# Mutating a nanobody against a DUF4288 protein

The target was a DUF4288 domain-containing protein from Verrucomicrobiota.

Target sequence: MQGWYSVRSVFRSDRTEDGQPRRSFEERVVLFRAASFEDALAKGEVEAKCYSAHAADSPHYHMLDHLVAYYIHSDEVLCDGDEVWSCFRDMDTSDELFLKKIFEDENESLTNVWRQKPEA

Starting nanobody, numbered sequentially: QVQLVESGGGLAKPGGSLRLSCVATGTVGRMFPGGWYRQAPGKDRELVAEITYDGDTVYADSVKGRFTISRDDAKNAVYLQMSDLKSEDTAVYYCNIALIYEGDDYYRRRRYWGQGTRVTVSS

Computed backbone of the complex, before any changes:
């Protein structure tokens, strides 16, 4: 009855940096045990609302109205190598342009500015 | 393109009734939990009534026993029956509908908000 699902949620962060307004967006993927896609989406929404309410700068962190649940084809116990998320995109573009548009543009950060960082 | 069409608002006397309707058009998605919110002048938007994904209903304490939420999945519609109206119920009412787009491996859920319908309760 229960299966593994990933749920992707999206957030907007509003903040001021050097006296200027700045907006950032975060995509999160979280695992849930769920009985169905609908159950996973409901659990995902609850978790996402809780996350945004308890984020480091909570009044400026907003969950957006977009969720995707993905069914994970795995045994009850997740193992090394199990696929936990997949995204399929139909685009008629070259490899280099696709990578630049979707993943490697100058706006994508490898740092989450709201996450407490461990000591180096 | 999805559009929410709200109707049924207007002027009512204390103790009266109104029925709000919210219909999602322009969609192939399946309607899933919907709700009604309201905002009075100078106040924050607050939940009035909601249908959860498993079919339960949730009401704000201020409207329990007076308001009833319902849905018509065939029409992608959510309704709010308001009875025993009070002056405190005066507000702009916003509907909220979630639409689920079902794929084999993915369900996408998107929420949509109506433009608002005014309800005024006065003598």
């Amino acid at each position: 009855m229960q299966g593994w699902y990933s749920v992707r949620s999206v957030f907007r962060s509003d903040r001021t940096e050097d006296g200027q307004p700045r907006r950032s967006f975060e995509e999160r993927v979280v695992l849930f045990r769920a009985a169905s896609f609908e159950d996973a989406l409901a659990k995902g929404e609850v978790e996402a609302k809780c996350y945004s309410a308890h984020a480091a700068d909570s009044p400026h962190y907003h969950m957006l109205d977009h969720l995707v649940a993905y069914y994970i084809h795995s045994d009850e116990v997740l193992c090394d190598g199990d696929e936990v998320w997949s995204c399929f995109r139909d685009m008629d573009t070259s490899d280099e342009l696709f990578l630049k548009k979707i993943f490697e543009d100058e706006n994508e950060s490898l740092t989450n500015v709201w996450r407490q960082k461990p000591e180096a | 393109q999805v559009q929410l069409v709200e109707s049924g608002g207007g002027l009512a006397k204390p103790g009266g009734s109104l029925r709000l309707s919210c219909v999602a058009t322009g969609t192939v998605g399946r309607m899933f939990p919907g709700g009604w919110y309201r905002q009075a002048p100078g106040k924050d938007r607050e939940l009035v009534a909601e249908i959860t994904y498993d079919g339960d209903t949730v009401y704000a304490d201020s409207v329990k026993g007076r308001f009833t939420i319902s849905r018509d999945d065939a029409k992608n519609a959510v309704y709010l029956q308001m009875s025993d109206l009070k002056s405190e119920d005066t507000a702009v009412y916003y509907c909220n509908i979630a639409l689920i787009y079902e794929g084999d491996d993915y369900y996408r859920r998107r929420r949509y908000w109506g433009q608002g319908t005014r309800v005024t309760v006065s003598s």

All structures and outcomes here came from computational predictions, not experiments.

## Mutant 1

Changing nanobody isoleucine 100 to valine left predicted binding about the same. This CDR3 residue touched Leu41 on the target's helix, and valine kept that contact despite being a carbon shorter. Either branched hydrophobic side chain seemed adequate, and the starting design stayed.

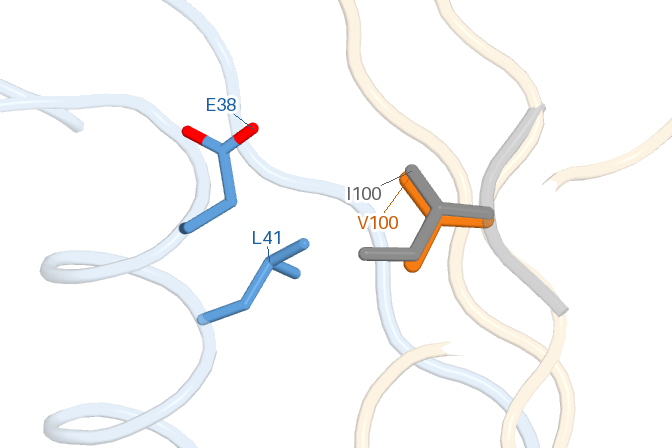
Isoleucine 100 to valine near target Glu38 and Leu41, with the old side chain gray, the new one orange and target residues blue. Each close-up shows one of several predicted models, with close polar atoms joined by dashes; only those that persist from model to model count as bonds in the text.

## Mutant 2

Mutating phenylalanine 32 to tyrosine, in CDR1, made no real difference to the ranking. Both rings rested against target Glu38, and the added hydroxyl found no hydrogen-bond partner on the target. The mutation was not kept.

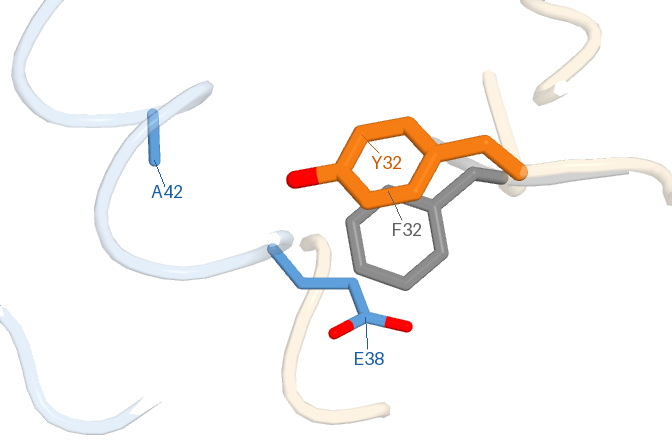
Phenylalanine 32 to tyrosine, with target Glu38 and Ala42.

## Mutant 3

Aspartate 105 to glycine plus tyrosine 106 to glutamate, both in CDR3, ranked level with the start and were left behind. Gly105 lost contact with target Tyr70 but kept the backbone hydrogen bond to Tyr71, which needs no side chain. Glu106 still lay against target Val68 and Tyr70 but gave up tyrosine's hydrogen bonds to Ser86, suggesting that those were dispensable.

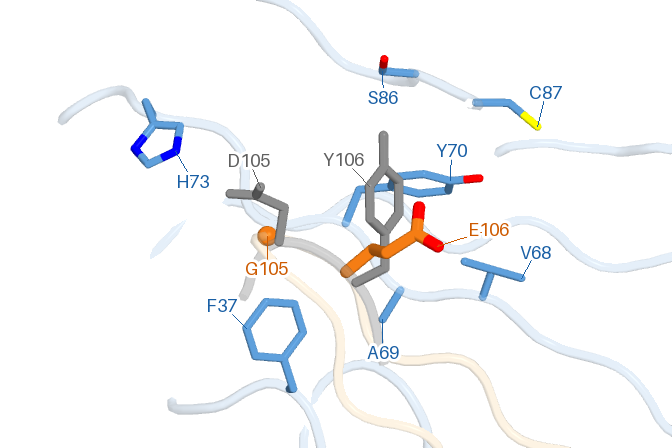
Aspartate 105 to glycine and tyrosine 106 to glutamate, near target Val68, Tyr70 and Ser86.

## Mutant 4

With tyrosine 106 to glutamate and arginine 110 to serine, the modelled interaction again held steady, so the starting design remained. Glu106 behaved as before. Arg110 had leaned on target His66 and hydrogen-bonded to the backbone of Asp65, whereas serine bonded to His66, perhaps a fair exchange.

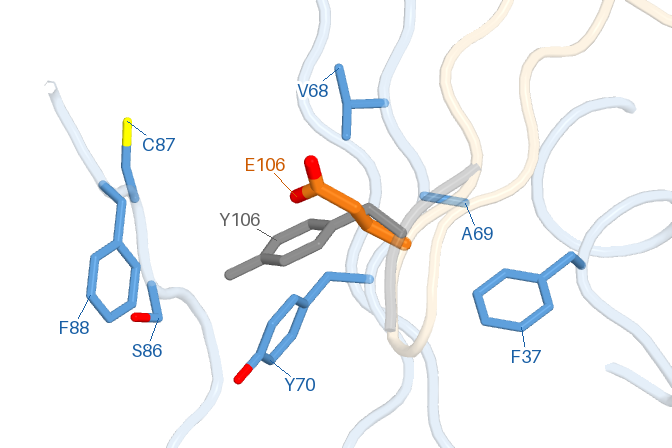
Tyrosine 106 to glutamate, with target Val68, Tyr70 and Ser86.

## Mutant 5

Aspartate 104 to leucine with arginine 111 to tyrosine, both in CDR3, was predicted to bind far worse and was discarded. Asp104 had only grazed target Phe37, while Arg111 had touched Asp65 and formed a salt bridge with Glu45. Losing that charge pair was a plausible cause, but the mutant could not be placed reliably and neither mutation was tested alone.

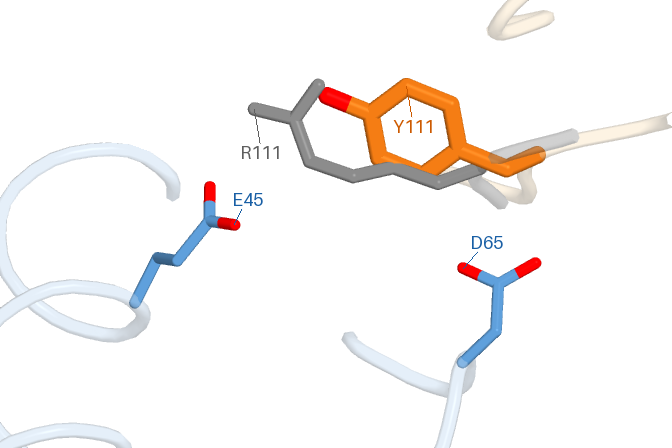
Arginine 111 to tyrosine, with target Glu45 and Asp65.

## Mutant 6

The calculation favored glycine 29 to aspartate with arginine 109 to leucine, and this became the best design so far. Position 29, in CDR1, had no consistent target contact either way. In CDR3, Leu109 gave up arginine's salt bridge to target Glu45, kept the Leu41 contact and the backbone bond to Leu67, and now nestled against Leu67 too. Nanobody Arg111 also gained a backbone bond to target Asp65. A hydrophobic residue plausibly suited the two target leucines, although Asp29 may have contributed.

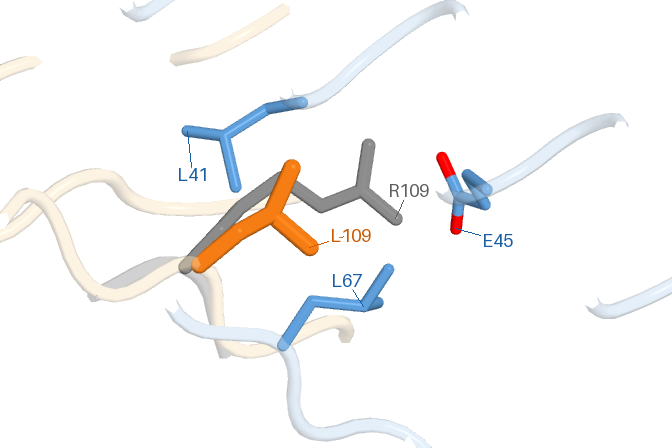
Arginine 109 to leucine, with target Leu41, Glu45 and Leu67.

## Mutant 7

The modelled interaction got weaker with aspartate 105 to serine and leucine 109 to serine, so mutant 6 stayed. Both serines kept their backbone bonds. Ser105 traded a hydrogen bond to target His73 for contact with Tyr70, Ser109 no longer packed against Leu67, and nanobody Ile100 lost touch with target Leu41. Since position 105 had tolerated glycine, reduced hydrophobic packing was the likelier explanation.

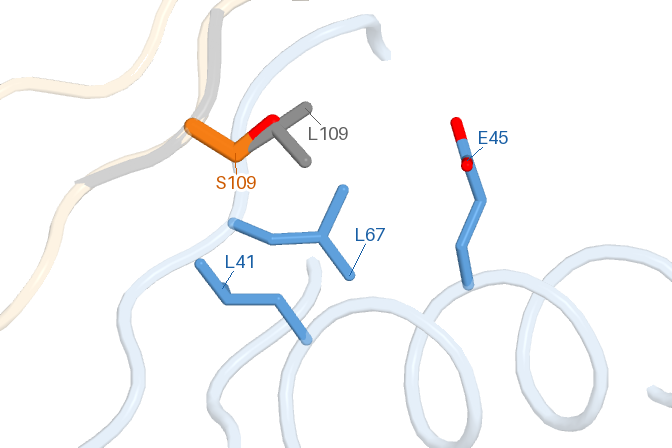
Leucine 109 to serine, with target Leu41, Glu45 and Leu67.

## Mutant 8

On its own, leucine 109 to aspartate was predicted to diminish binding sharply and was dropped. No dependable binding arrangement emerged. Aspartate would put a negative charge beside target Leu41 and Leu67 and near acidic Glu45, probably combining poor packing with repulsion.

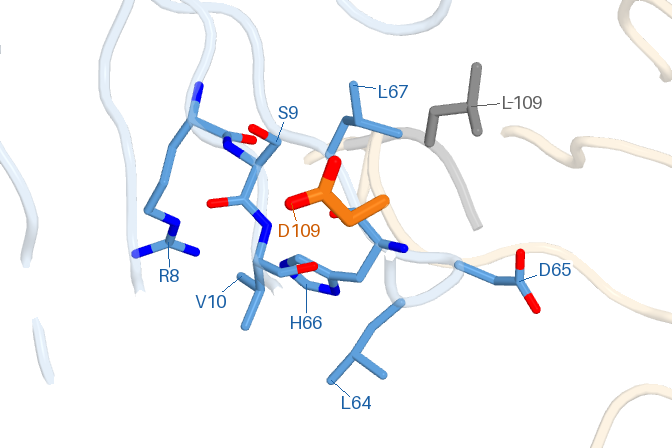
Leucine 109 to aspartate, laid onto the earlier design's pose, near target Asp65, His66 and Leu67.

## Mutant 9

Aspartate 105 to glutamate ranked about the same as mutant 6 and was not adopted. The longer side chain lay against target Tyr70, while the hydrogen bonds to His73 and the Tyr71 backbone disappeared. This end of the interface appeared forgiving.

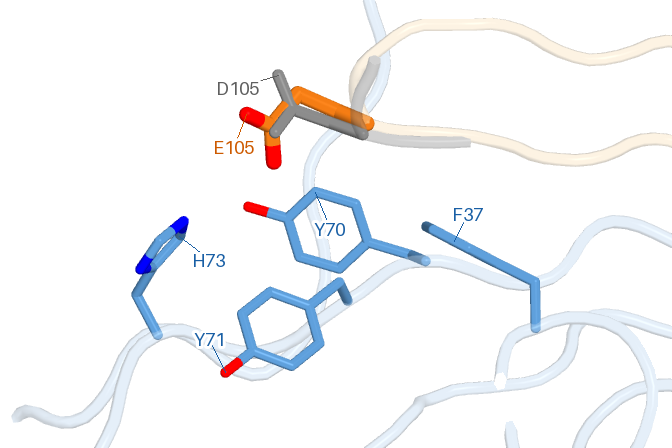
Aspartate 105 to glutamate, with target Tyr70, Tyr71 and His73.

## Mutant 10

Valine 28 to threonine together with arginine 108 to aspartate was predicted to boost binding, making this the best design so far. Position 28, in CDR1, made no lasting target contact. In CDR3, Asp108 preserved arginine's contacts with target His66 and Val68 and added a hydrogen bond to His66. Nanobody Tyr107 regained contact with target Leu41, while Tyr106 let go of Ser86. A short hydrogen-bond acceptor may have suited the histidine better, though the two mutations were not separated.

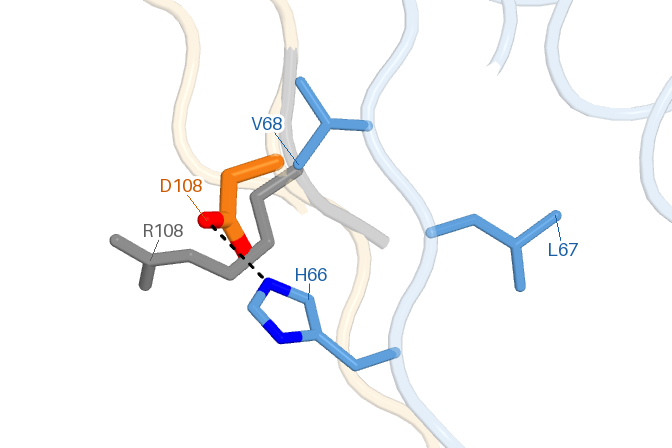
Arginine 108 to aspartate, with target His66, Leu67 and Val68.

## Mutant 11

Leucine 109 to lysine combined with arginine 110 to tyrosine ranked far worse, leaving mutant 10 in place. Lys109 kept leucine's contacts and added a salt bridge to target Glu45, while Tyr110 stayed against His66 and gained a hydrogen bond to it. These contacts did not explain the drop. Placing lysine's charge beside target Leu41, or fitting a rigid ring at 110, may have been costly.

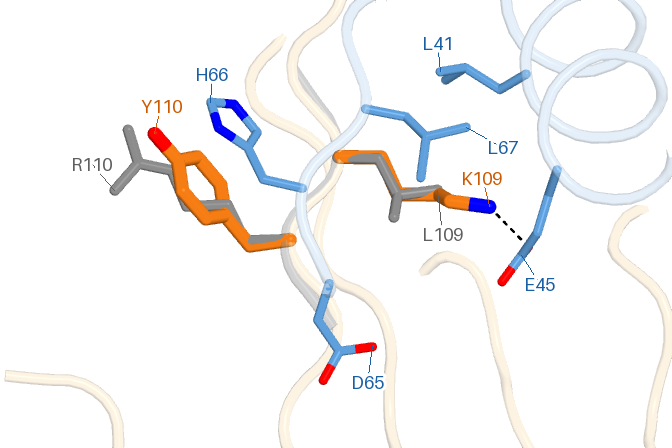
Leucine 109 to lysine and arginine 110 to tyrosine, with target Leu41, Glu45 and His66.

## Mutant 12

Pairing phenylalanine 32 to tyrosine with arginine 111 to tyrosine weakened predicted binding, and neither was kept. Tyr32 added a hydrogen bond to the backbone of target Glu38. Tyr111 retained the Asp65 contacts but replaced the Glu45 salt bridge with a hydrogen bond and packing. Because Tyr32 alone had been neutral in the starting design, the lost positive charge was the stronger suspect.

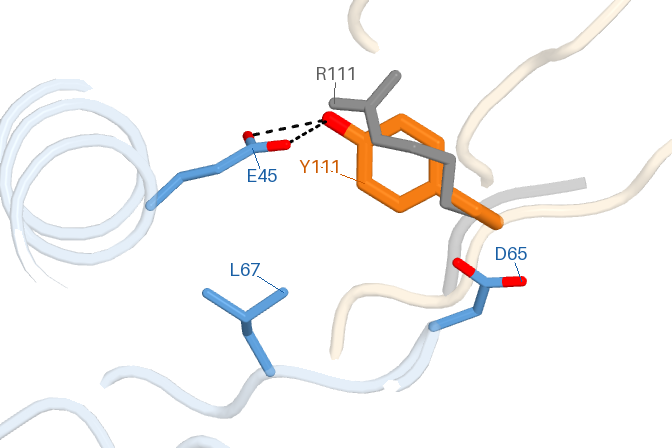
Arginine 111 to tyrosine, with target Glu45, Asp65 and Leu67.

## Mutant 13

Aspartate 105 to glycine and aspartate 108 to threonine were neither favored nor disfavored, so mutant 10 remained. Gly105 lost target His73 but held the backbone bond to Tyr71. Thr108 still touched target His66 and Val68 without the hydrogen bond, suggesting that a compact side chain mattered more here than that bond.

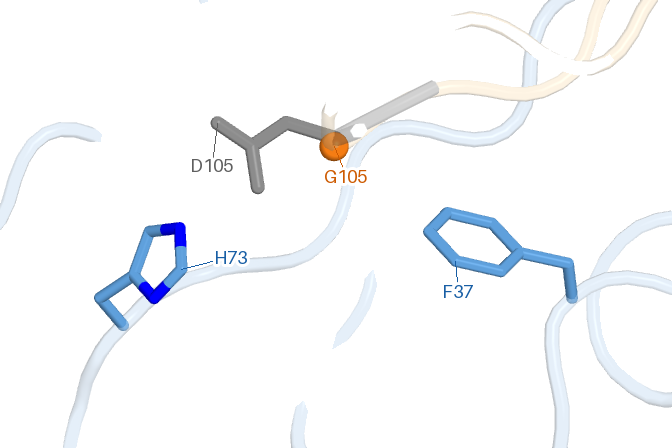
Aspartate 105 to glycine, with target Phe37 and His73.

## Mutant 14

Predicted binding fell steeply with tyrosine 53 to lysine and tyrosine 107 to tryptophan, and both were rejected. In CDR2, Tyr53 had covered target Glu38, Asp39 and Ala42, whereas lysine reached only Glu38, forming a salt bridge. Trp107 kept its contacts with target Phe37 and Leu41 and the backbone bond to Ala69, and added Glu38. Lost helix coverage could explain the result, but so could tryptophan's bulk.

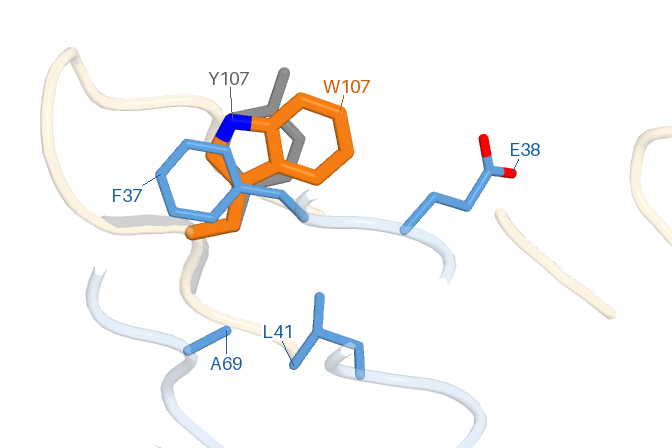
Tyrosine 107 to tryptophan, with target Phe37, Glu38, Leu41 and Ala69.

## Mutant 15

Alanine 98 to glycine strengthened the modelled interaction and gave the new best design so far. Neither residue made regular contact with the target, but nanobody Leu109 now also touched target Glu45. Removing a methyl group near the base of CDR3 may have let the loop settle differently, an indirect effect that the contacts could not establish.

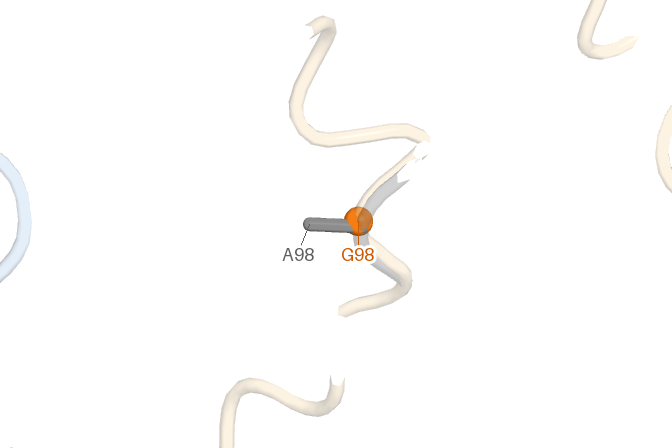
Alanine 98 to glycine, with no target residue close enough to be drawn.

## Mutant 16

The calculation strongly disfavored phenylalanine 32 to arginine with arginine 110 to tyrosine, so mutant 15 stayed. Arg32 formed a salt bridge with target Glu45 but abandoned the ring's contacts with Glu38 and Ala42. Tyr110 still touched target His66, while nanobody Asp108 lost target Val68. Either mutation could have been responsible.

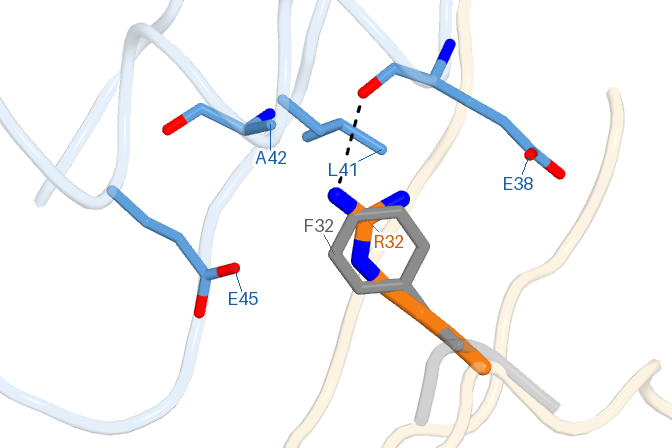
Phenylalanine 32 to arginine, with target Glu38, Ala42 and Glu45.

## Mutant 17

Tyrosine 53 to arginine alongside arginine 110 to tyrosine was predicted to bind much worse and was set aside. Arg53 kept target Glu38 but lost Asp39 and Ala42, and Tyr110 remained on His66. Nanobody Ile100 and Tyr107 also lost target Leu41. Every mutant carrying Tyr110 had ranked far worse, but each had also replaced a leucine or aromatic residue, leaving the cause uncertain.

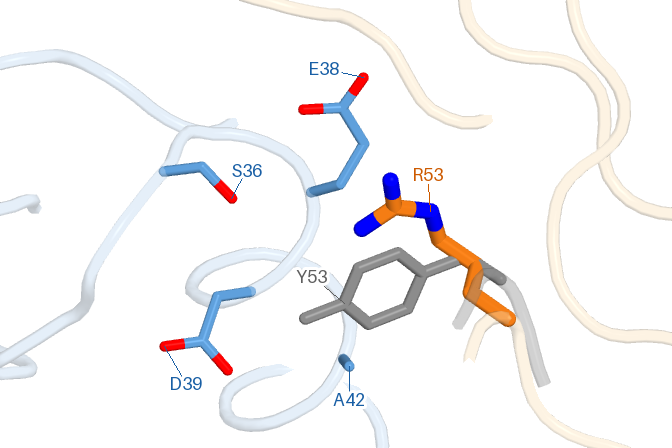
Tyrosine 53 to arginine, with target Glu38, Asp39 and Ala42.

## Mutant 18

Phenylalanine 32 to alanine plus arginine 111 to proline ranked far below mutant 15 and was not kept. Its position on the target was unresolved. Alanine removed the ring that had met target Glu38 and Ala42, while proline removed the charge facing Glu45 and could have disrupted the backbone bond to Asp65.

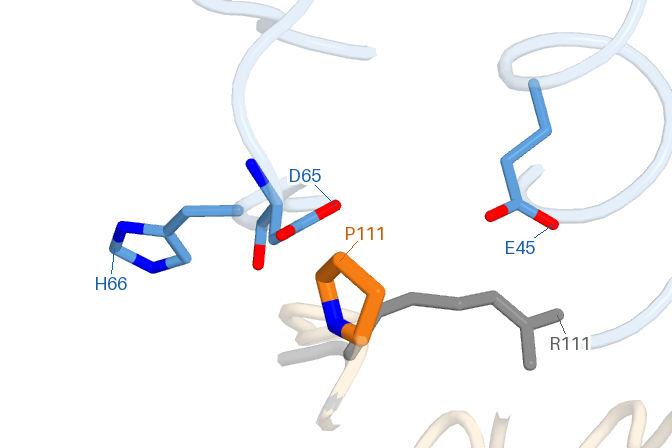
Arginine 111 to proline, laid onto the earlier design's pose, with target Glu45, Asp65 and His66.

## What the predictions favored

Mutant 15 was the best overall, ranking far better than the start with a confidently predicted interface. It carried valine 28 to threonine, glycine 29 to aspartate, alanine 98 to glycine, arginine 108 to aspartate and arginine 109 to leucine.

Final sequence: QVQLVESGGGLAKPGGSLRLSCVATGTTDRMFPGGWYRQAPGKDRELVAEITYDGDTVYADSVKGRFTISRDDAKNAVYLQMSDLKSEDTAVYYCNIGLIYEGDDYYDLRRYWGQGTRVTVSS

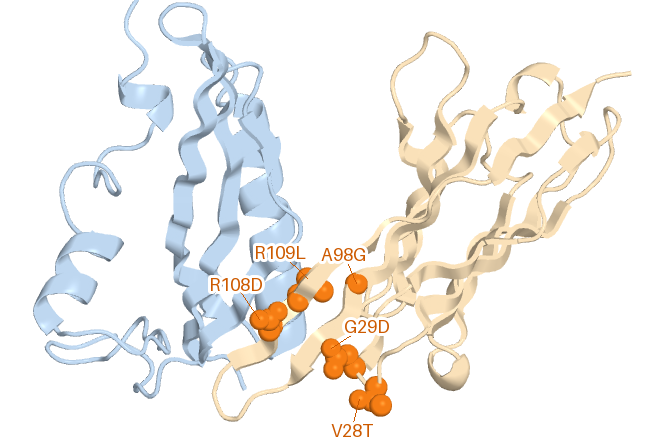
The final complex, with the target pale blue, the nanobody pale orange and side chains differing from the start as orange spheres.

The predictions favored a CDR3 running along the target's strand, with nanobody residues 105, 107, 109 and 111 making backbone bonds to target Tyr71, Ala69, Leu67 and Asp65. On the nanobody, they favored leucine at 109 against target Leu41, arginine at 111 for Glu45, and a compact polar residue at 108 beside His66. The best design also kept Phe32, Tyr53 and Tyr107 against the target's helix and used glycine at 98. Positions 100, 105 and 106 tolerated the substitutions tried.

The clearest thing to avoid was aspartate at 109. On evidence from paired mutations, the calculation also disfavored serine or lysine at 109, tyrosine at 110, losing Arg111, and swapping the rings at 32 or 53 for positive charges. Although the target's helix was acidic, mutants that gained salt bridges to it at the expense of a ring or leucine were predicted to bind far worse.